Side-chain variants of a minibinder against a Flavobacteriia OmpH family protein

The target was an OmpH family outer membrane protein from Flavobacteriia.

Target sequence: MKKLIVITLGMLLFTACQKPLKIAYVDIEEIMKEYKGTKDIEAEMKVKSESLKKELDSLVINWQDKARAYQNKAQRMSSQKRAEQEQSLMQEQQQINQRQQEVQMQVQNEGQEKLKQITDEIKTFMDGYAKENGYNFVLGTSKENGNVMYGEAAADITDDVLVKLNKSYKNKK

Starting minibinder sequence: ESAAERFQRFINDFFADLNEKVKRAAVALARLLASSGPGDGAERRRREAERLLAQAAEFERRRRALQ

A model of the two together, with the target as the first chain:
């Protein structure tokens, strides 16, 4: 009788140590694409890039006008005046090159910083979402680089996460 | 297409267009310098035109690399 009681108690202790895992997955590419914060940053970057493009276009047009004016007057100029005008046109072209390179670096760096910001915002939201809903793990997958070979449809929380993420974003604006 | 890929394609298209414009400006100046007939400074203008054409070729390579 004591041996039966010990065996029964031991079996109860093993069952009390089991803890089910709650696991879900998300399509991270869809979340990134459809997140309003991503769309807003894309729109902002497009507006800024178009403004920078207009600046460079105006610099090129102004340079072309000066080059045309020089071409029309060059035959009436001394060799010294032609050299001075040609040097001025070359210097301005070099300034346009430098400005283009500055704009390229600025847009590239800002774009990378904004993408990191979006990724961090989504991760922070996901941490809160997982804790609130009792998930131990939420797996990020994509069609091209997916680490989830199979997932039940009920474990796909992409749409619910996206709705709540966008609602959270709207409330901060 | 991912959001990061979409950003990079937009950036690549934007800079391909800018590289083309700067290339055309360099070629236009090179042609202007080369069209100045012989005389004092002709060798200087020839060297500068060749430098501008080398710059134009560099911007064309950058443009193609973004496509």
């Amino acid at each position: 009788m004591k041996k039966l009681i010990v065996i029964t108690l031991g079996m109860l202790l093993f069952t009390a140590c089991q803890k089910p895992l709650k696991i879900a997955y998300v399509d991270i590419e869809e979340i990134m694409k459809e997140y309003k914060g991503t769309k807003d940053i894309e729109a902002e970057m497009k507006v800024k890039s178009e403004s920078l493009k207009k600046e460079l276009d105006s610099l090129v047009i102004n340079w072309q006008d000066k080059a045309r004016a020089y071409q029309n007057k060059a035959q009436r100029m001394s060799s010294q005046k032609r050299a001075e005008q040609e040097q001025s046109l070359m210097q301005e072209q070099q300034q346009i090159n430098q400005r283009q390179q500055e704009v390229q670096m600025q847009v590239q760096n800002e774009g990378q910083e904004k993408l990191k910001q979006i990724t961090d915002e989504i991760k922070t939201f996901m941490d809160g979402y997982a804790k609130e809903n009792g998930y131990n793990f939420v797996l990020g997958t994509s069609k091209e680089n997916g680490n989830v070979m199979y997932g039940e449809a009920a474990a796909d929380i992409t749409d619910d996460v996206l709705v709540k993420l966008n609602k959270s974003y709207k409330n901060k604006k | 297409e991912s959001a990061a890929e979409r950003f990079q394609r937009f950036i690549n298209d934007f800079f391909a267009d800018l590289n083309e414009k700067v290339k055309r400006a360099a070629v236009a100046l090179a042609r202007l310098l080369a069209s100045s007939g012989p005389g004092d400074g002709a060798e200087r203008r020839r060297r500068e035109a060749e430098r501008l054409l080398a710059q134009a070729a560099e911007f064309e390579r950058r443009r193609r690399a973004l496509q």

None of these binders was made or assayed; their structures and binding effects are all predictions.

The first trial made the binder mutation V22H, which was inferior by the score to the starting design, the initial baseline. V22, in the binder's first helix, had rested against target Q100. The histidine variant could not be placed reliably on the target, so there were no new contacts to compare. A bulkier, more polar ring may have fitted this position poorly.

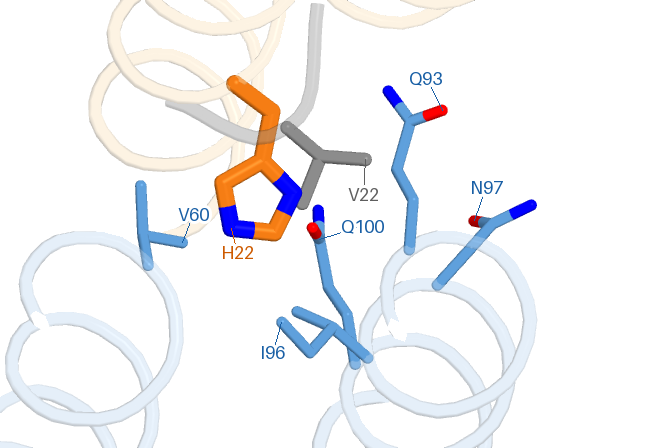
V22H, with the old side chain in gray, the new one in orange, and target V60, Q93, I96, N97 and Q100 in blue. Only one of the repeated predictions is pictured each time, with dashes for its possible hydrogen bonds; the text follows the consensus of the predictions, so the two can differ.

R62Y, in the binder's second helix, left the score about the same and was not kept. The arginine had grazed target Q101, and the tyrosine only brushed target Q104. Binder F7 lost its contact with target E42, and like charges drew closer elsewhere, but position 62 itself seemed to contribute little with either side chain.

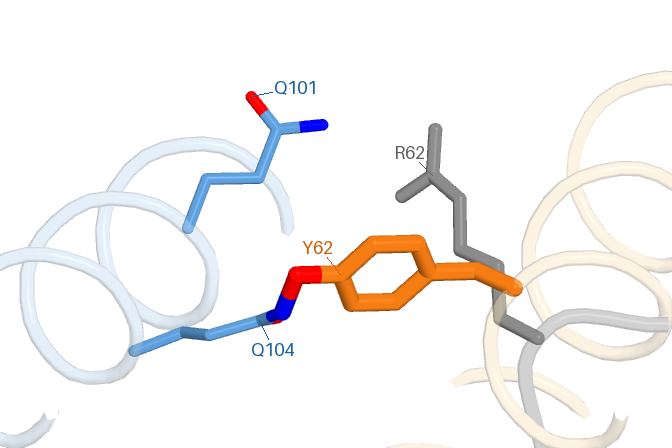
R62Y beside target Q101 and Q104.

With L32I, in the first helix, the design was far superior by the score and became the baseline. Leucine had packed against target Y70 and Q71; isoleucine kept both and also reached target A67. In addition, binder L18 met target V103, and binder Q55 formed a hydrogen bond to target Q93. The two side chains are equal in size, so the gain probably came from shape: isoleucine branches closer to the backbone.

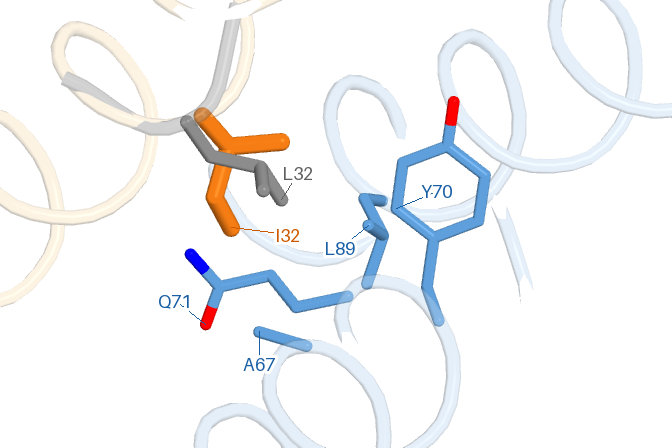
L32I with target A67, Y70, Q71 and L89.

The first-helix mutation Q8M was inferior by the score to this new baseline. Glutamine had made only glancing contact with target Q108, whereas methionine lay against target G111, Q112 and L115. Other contacts formed too, but binder F10 lost target M45, and binder F14 lost target V103 and V107. The added packing may not have repaid the disturbance to these aromatic residues.

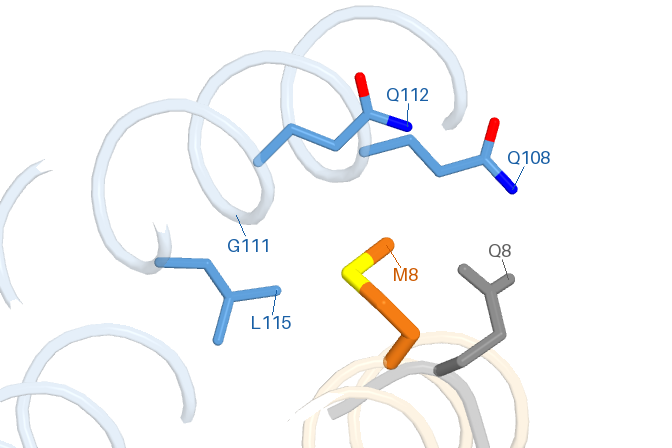
Q8M with target Q108, G111, Q112 and L115.

Q8I, at the same position, proved far inferior by the score. Isoleucine scarcely reached target L115, and binder L18 came away from target Q100 and V103. Both hydrophobic replacements thus coincided with lost packing farther along the helix, suggesting that glutamine better preserved the way the helix sat. The binder retained Q8.

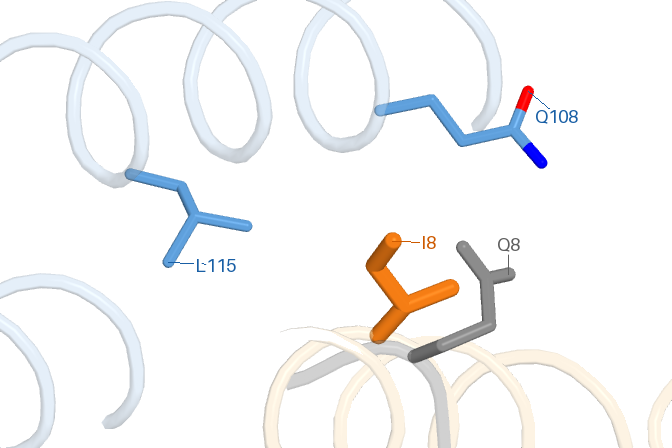
Q8I near target Q108 and L115.

The next trial, I32T, gave a design far inferior to the baseline by the score. Threonine still touched target Y70 and Q71 but no longer A67. Binder F10, L18 and A28 also lost contacts, although the second helix gained some. Threonine shares isoleucine's early branch but is smaller and polar, so the site appeared to need nonpolar bulk as well as that shape.

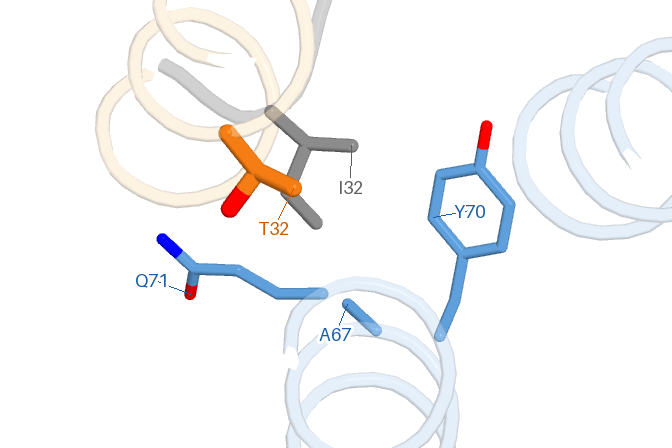
I32T with target A67, Y70 and Q71.

By the score, A25D in the first helix was inferior. Aspartate preserved alanine's contact with target W63 and added a hydrogen bond to target Q64, while binder L18 lost target V103. The cost of stripping water from a carboxylate beside the tryptophan ring may have exceeded the value of the new bond.

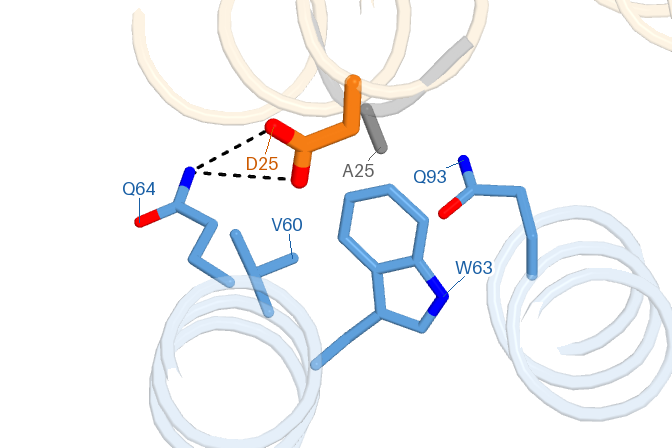
A25D among target V60, W63, Q64 and Q93.

A4I, near the binder's amino terminus, was also inferior by the score. Alanine had lightly touched target L115, and isoleucine touched target M32 just as lightly, while binder A3 picked up target K33. The larger side chain found no firm packing, but the contacts did not explain the decline.

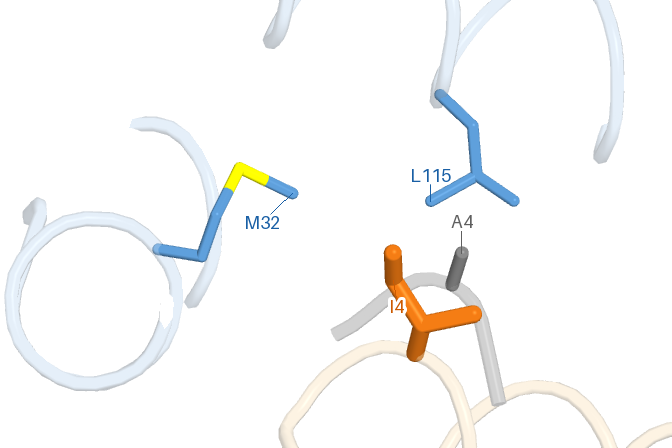
A4I near target M32 and L115.

The trial of L29F, in the first helix, produced a variant inferior by the score. Leucine had fitted among target W63, L89, M90 and Q93. Phenylalanine gave up Q93, binder A28 lost target W63, and binder S36 lost its hydrogen bond to target E86. The rigid ring probably displaced its neighbors at a site that leucine already filled.

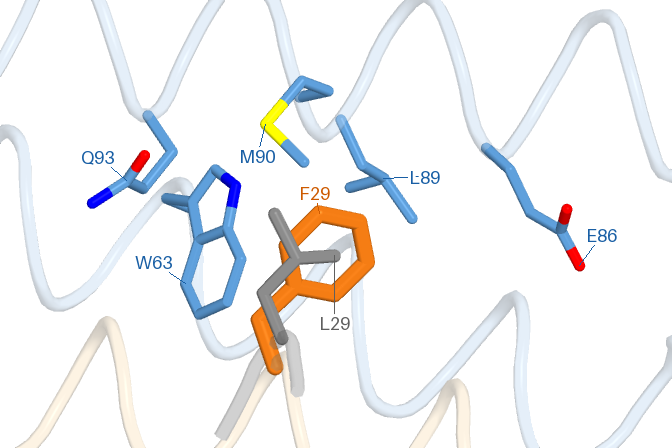
L29F with target W63, E86, L89, M90 and Q93.

A3R, at the start of the first helix, was far inferior by the score. Alanine had sat against target M32. Arginine instead lay along target K39 and E42, bringing its positive charge near the lysine's. Binder R6 lost its salt bridge to E42, and binder F10 and L18 lost some packing. Repulsion and competition for the glutamate were plausible causes.

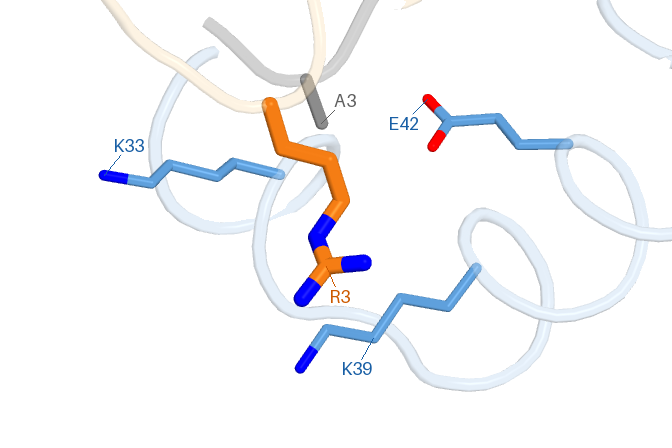
A3R with target K33, K39 and E42, the old binder superimposed on the new pose.

A3V was superior by the score and joined L32I in the baseline. Valine retained target M32, extended its packing to target K33 and T38, and made a backbone hydrogen bond to target E29. Binder E1 gained a backbone hydrogen bond to K33, and binder F7 reached target K114 and I118. A compact, uncharged side chain apparently filled space that alanine had left open, without arginine's electrostatic cost.

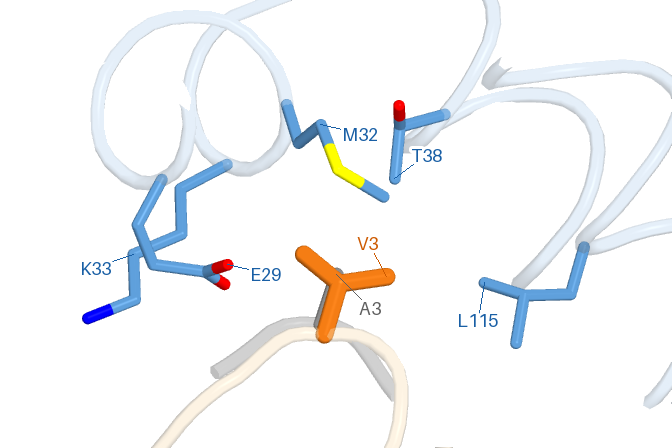
A3V with target E29, M32, K33, T38 and L115.

In the second helix, L52V made the design far inferior by the score. Leucine had only skimmed target Q93, and valine had no consistent partner on the target. Hydrogen bonds from binder N19 to target Q104 and from binder Q55 to target Q93 disappeared, although binder F15 and L33 gained packing. Direct contact hardly accounted for so large an effect; leucine, which favors helices more than valine does, may have supported the binder's own fold.

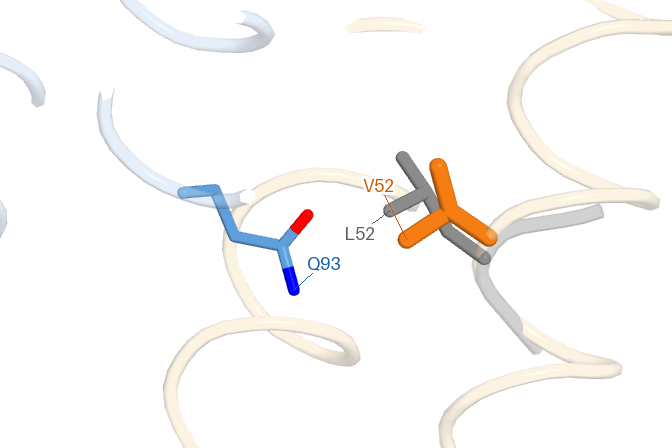
L52V near target Q93.

The mutation A25V was superior by the score and was carried forward with A3V and L32I. Where alanine had met only target W63, valine also engaged target V60 and Q93. Binder F15 gained target V107, while binder F7 lost target I41. Taken with A25D, this suggested that the site had room for a larger side chain but preferred a nonpolar one.

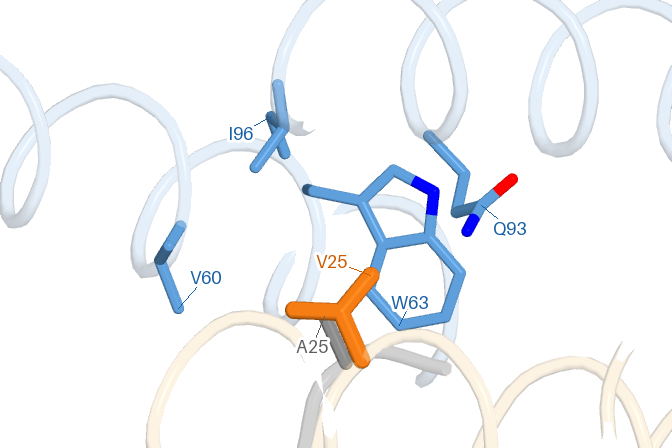
A25V among target V60, W63, Q93 and I96.

E48D, in the second helix, was about level with that baseline by the score and was not adopted. Glutamate and aspartate both rested on target M90, and no other contact changed. The length of the acidic side chain seemed unimportant.

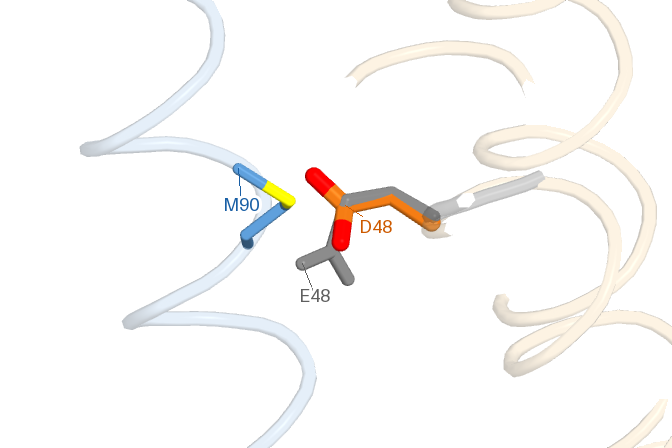
E48D beside target M90.

The score was likewise little changed by F15N in the first helix, and the baseline kept F15. Phenylalanine had covered target Q104 and V107, whereas asparagine held only Q104, to which binder N19 lost its hydrogen bond. Binder I11 took up the contact with V107, and binder Q8 formed a hydrogen bond to target Q108, which may have offset the losses.

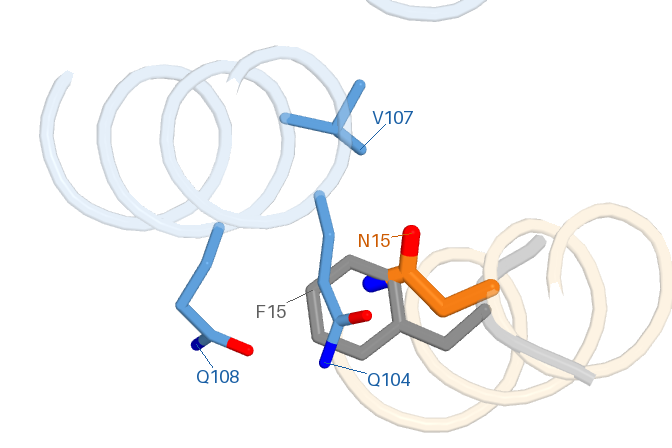
F15N with target Q104, V107 and Q108.

E48M came out roughly equal to the baseline by the score and was not retained. Methionine lay against target M90 as glutamate had, while binder R45 lost its packing against target E86. Since glutamate, aspartate and methionine fared alike, a negative charge did not appear necessary here.

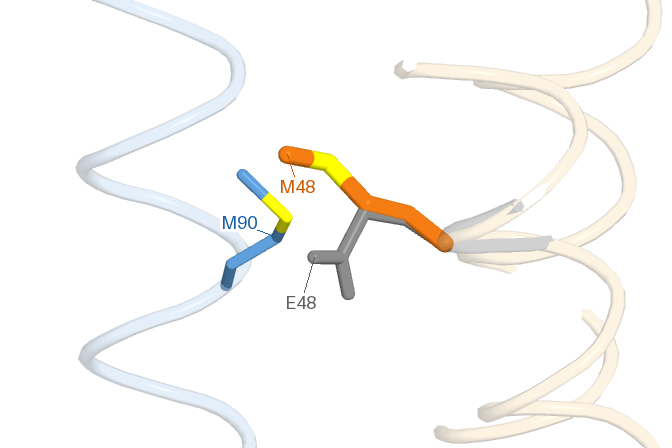
E48M beside target M90.

The best design overall carried A3V, A25V and L32I. It was far superior to the starting design by the score, and its interface was predicted with confidence.

Final sequence: ESVAERFQRFINDFFADLNEKVKRVAVALARILASSGPGDGAERRRREAERLLAQAAEFERRRRALQ

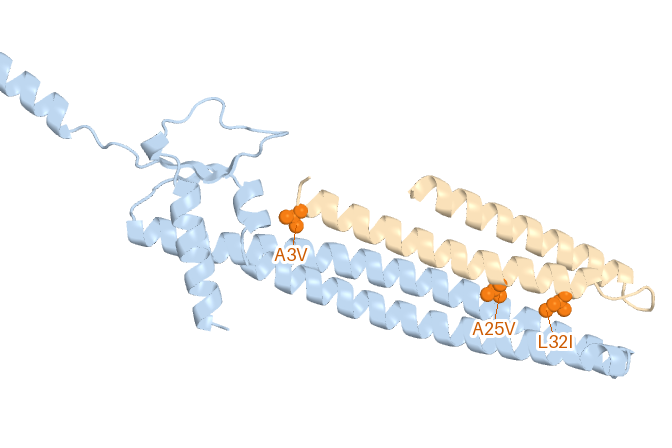
The whole final complex, with the target in pale blue, the binder in pale orange, and the side chains from A3V, A25V and L32I as orange spheres.

The predictions favored a binder that laid one long, largely nonpolar helical face along the target's helices. Three positions on that face did best with branched aliphatic side chains: V3 against target M32, K33 and T38; V25 against target V60, W63 and Q93; and I32 against target A67, Y70 and Q71. Between them, binder F7, F10, F14, L18 and L29 supplied much of the modelled packing, though of these only L29 was varied. Polar contacts complemented it, including salt bridges from binder R6, D17, K21 and R45 to target E42, K53, D57 and E86, respectively, and hydrogen bonds from binder Q55 to target Q93 and N97.

Binder positions 15, 48 and 62 tolerated the replacements tried. The predictions disfavored arginine at position 3 near target K39, aspartate at 25 beside target W63, threonine at 32, and the rings tried at 22 and 29. They also favored keeping binder A4, Q8 and L52 despite their light contact with the target, so neither added hydrophobic bulk nor an extra contact was enough by itself to improve predicted binding.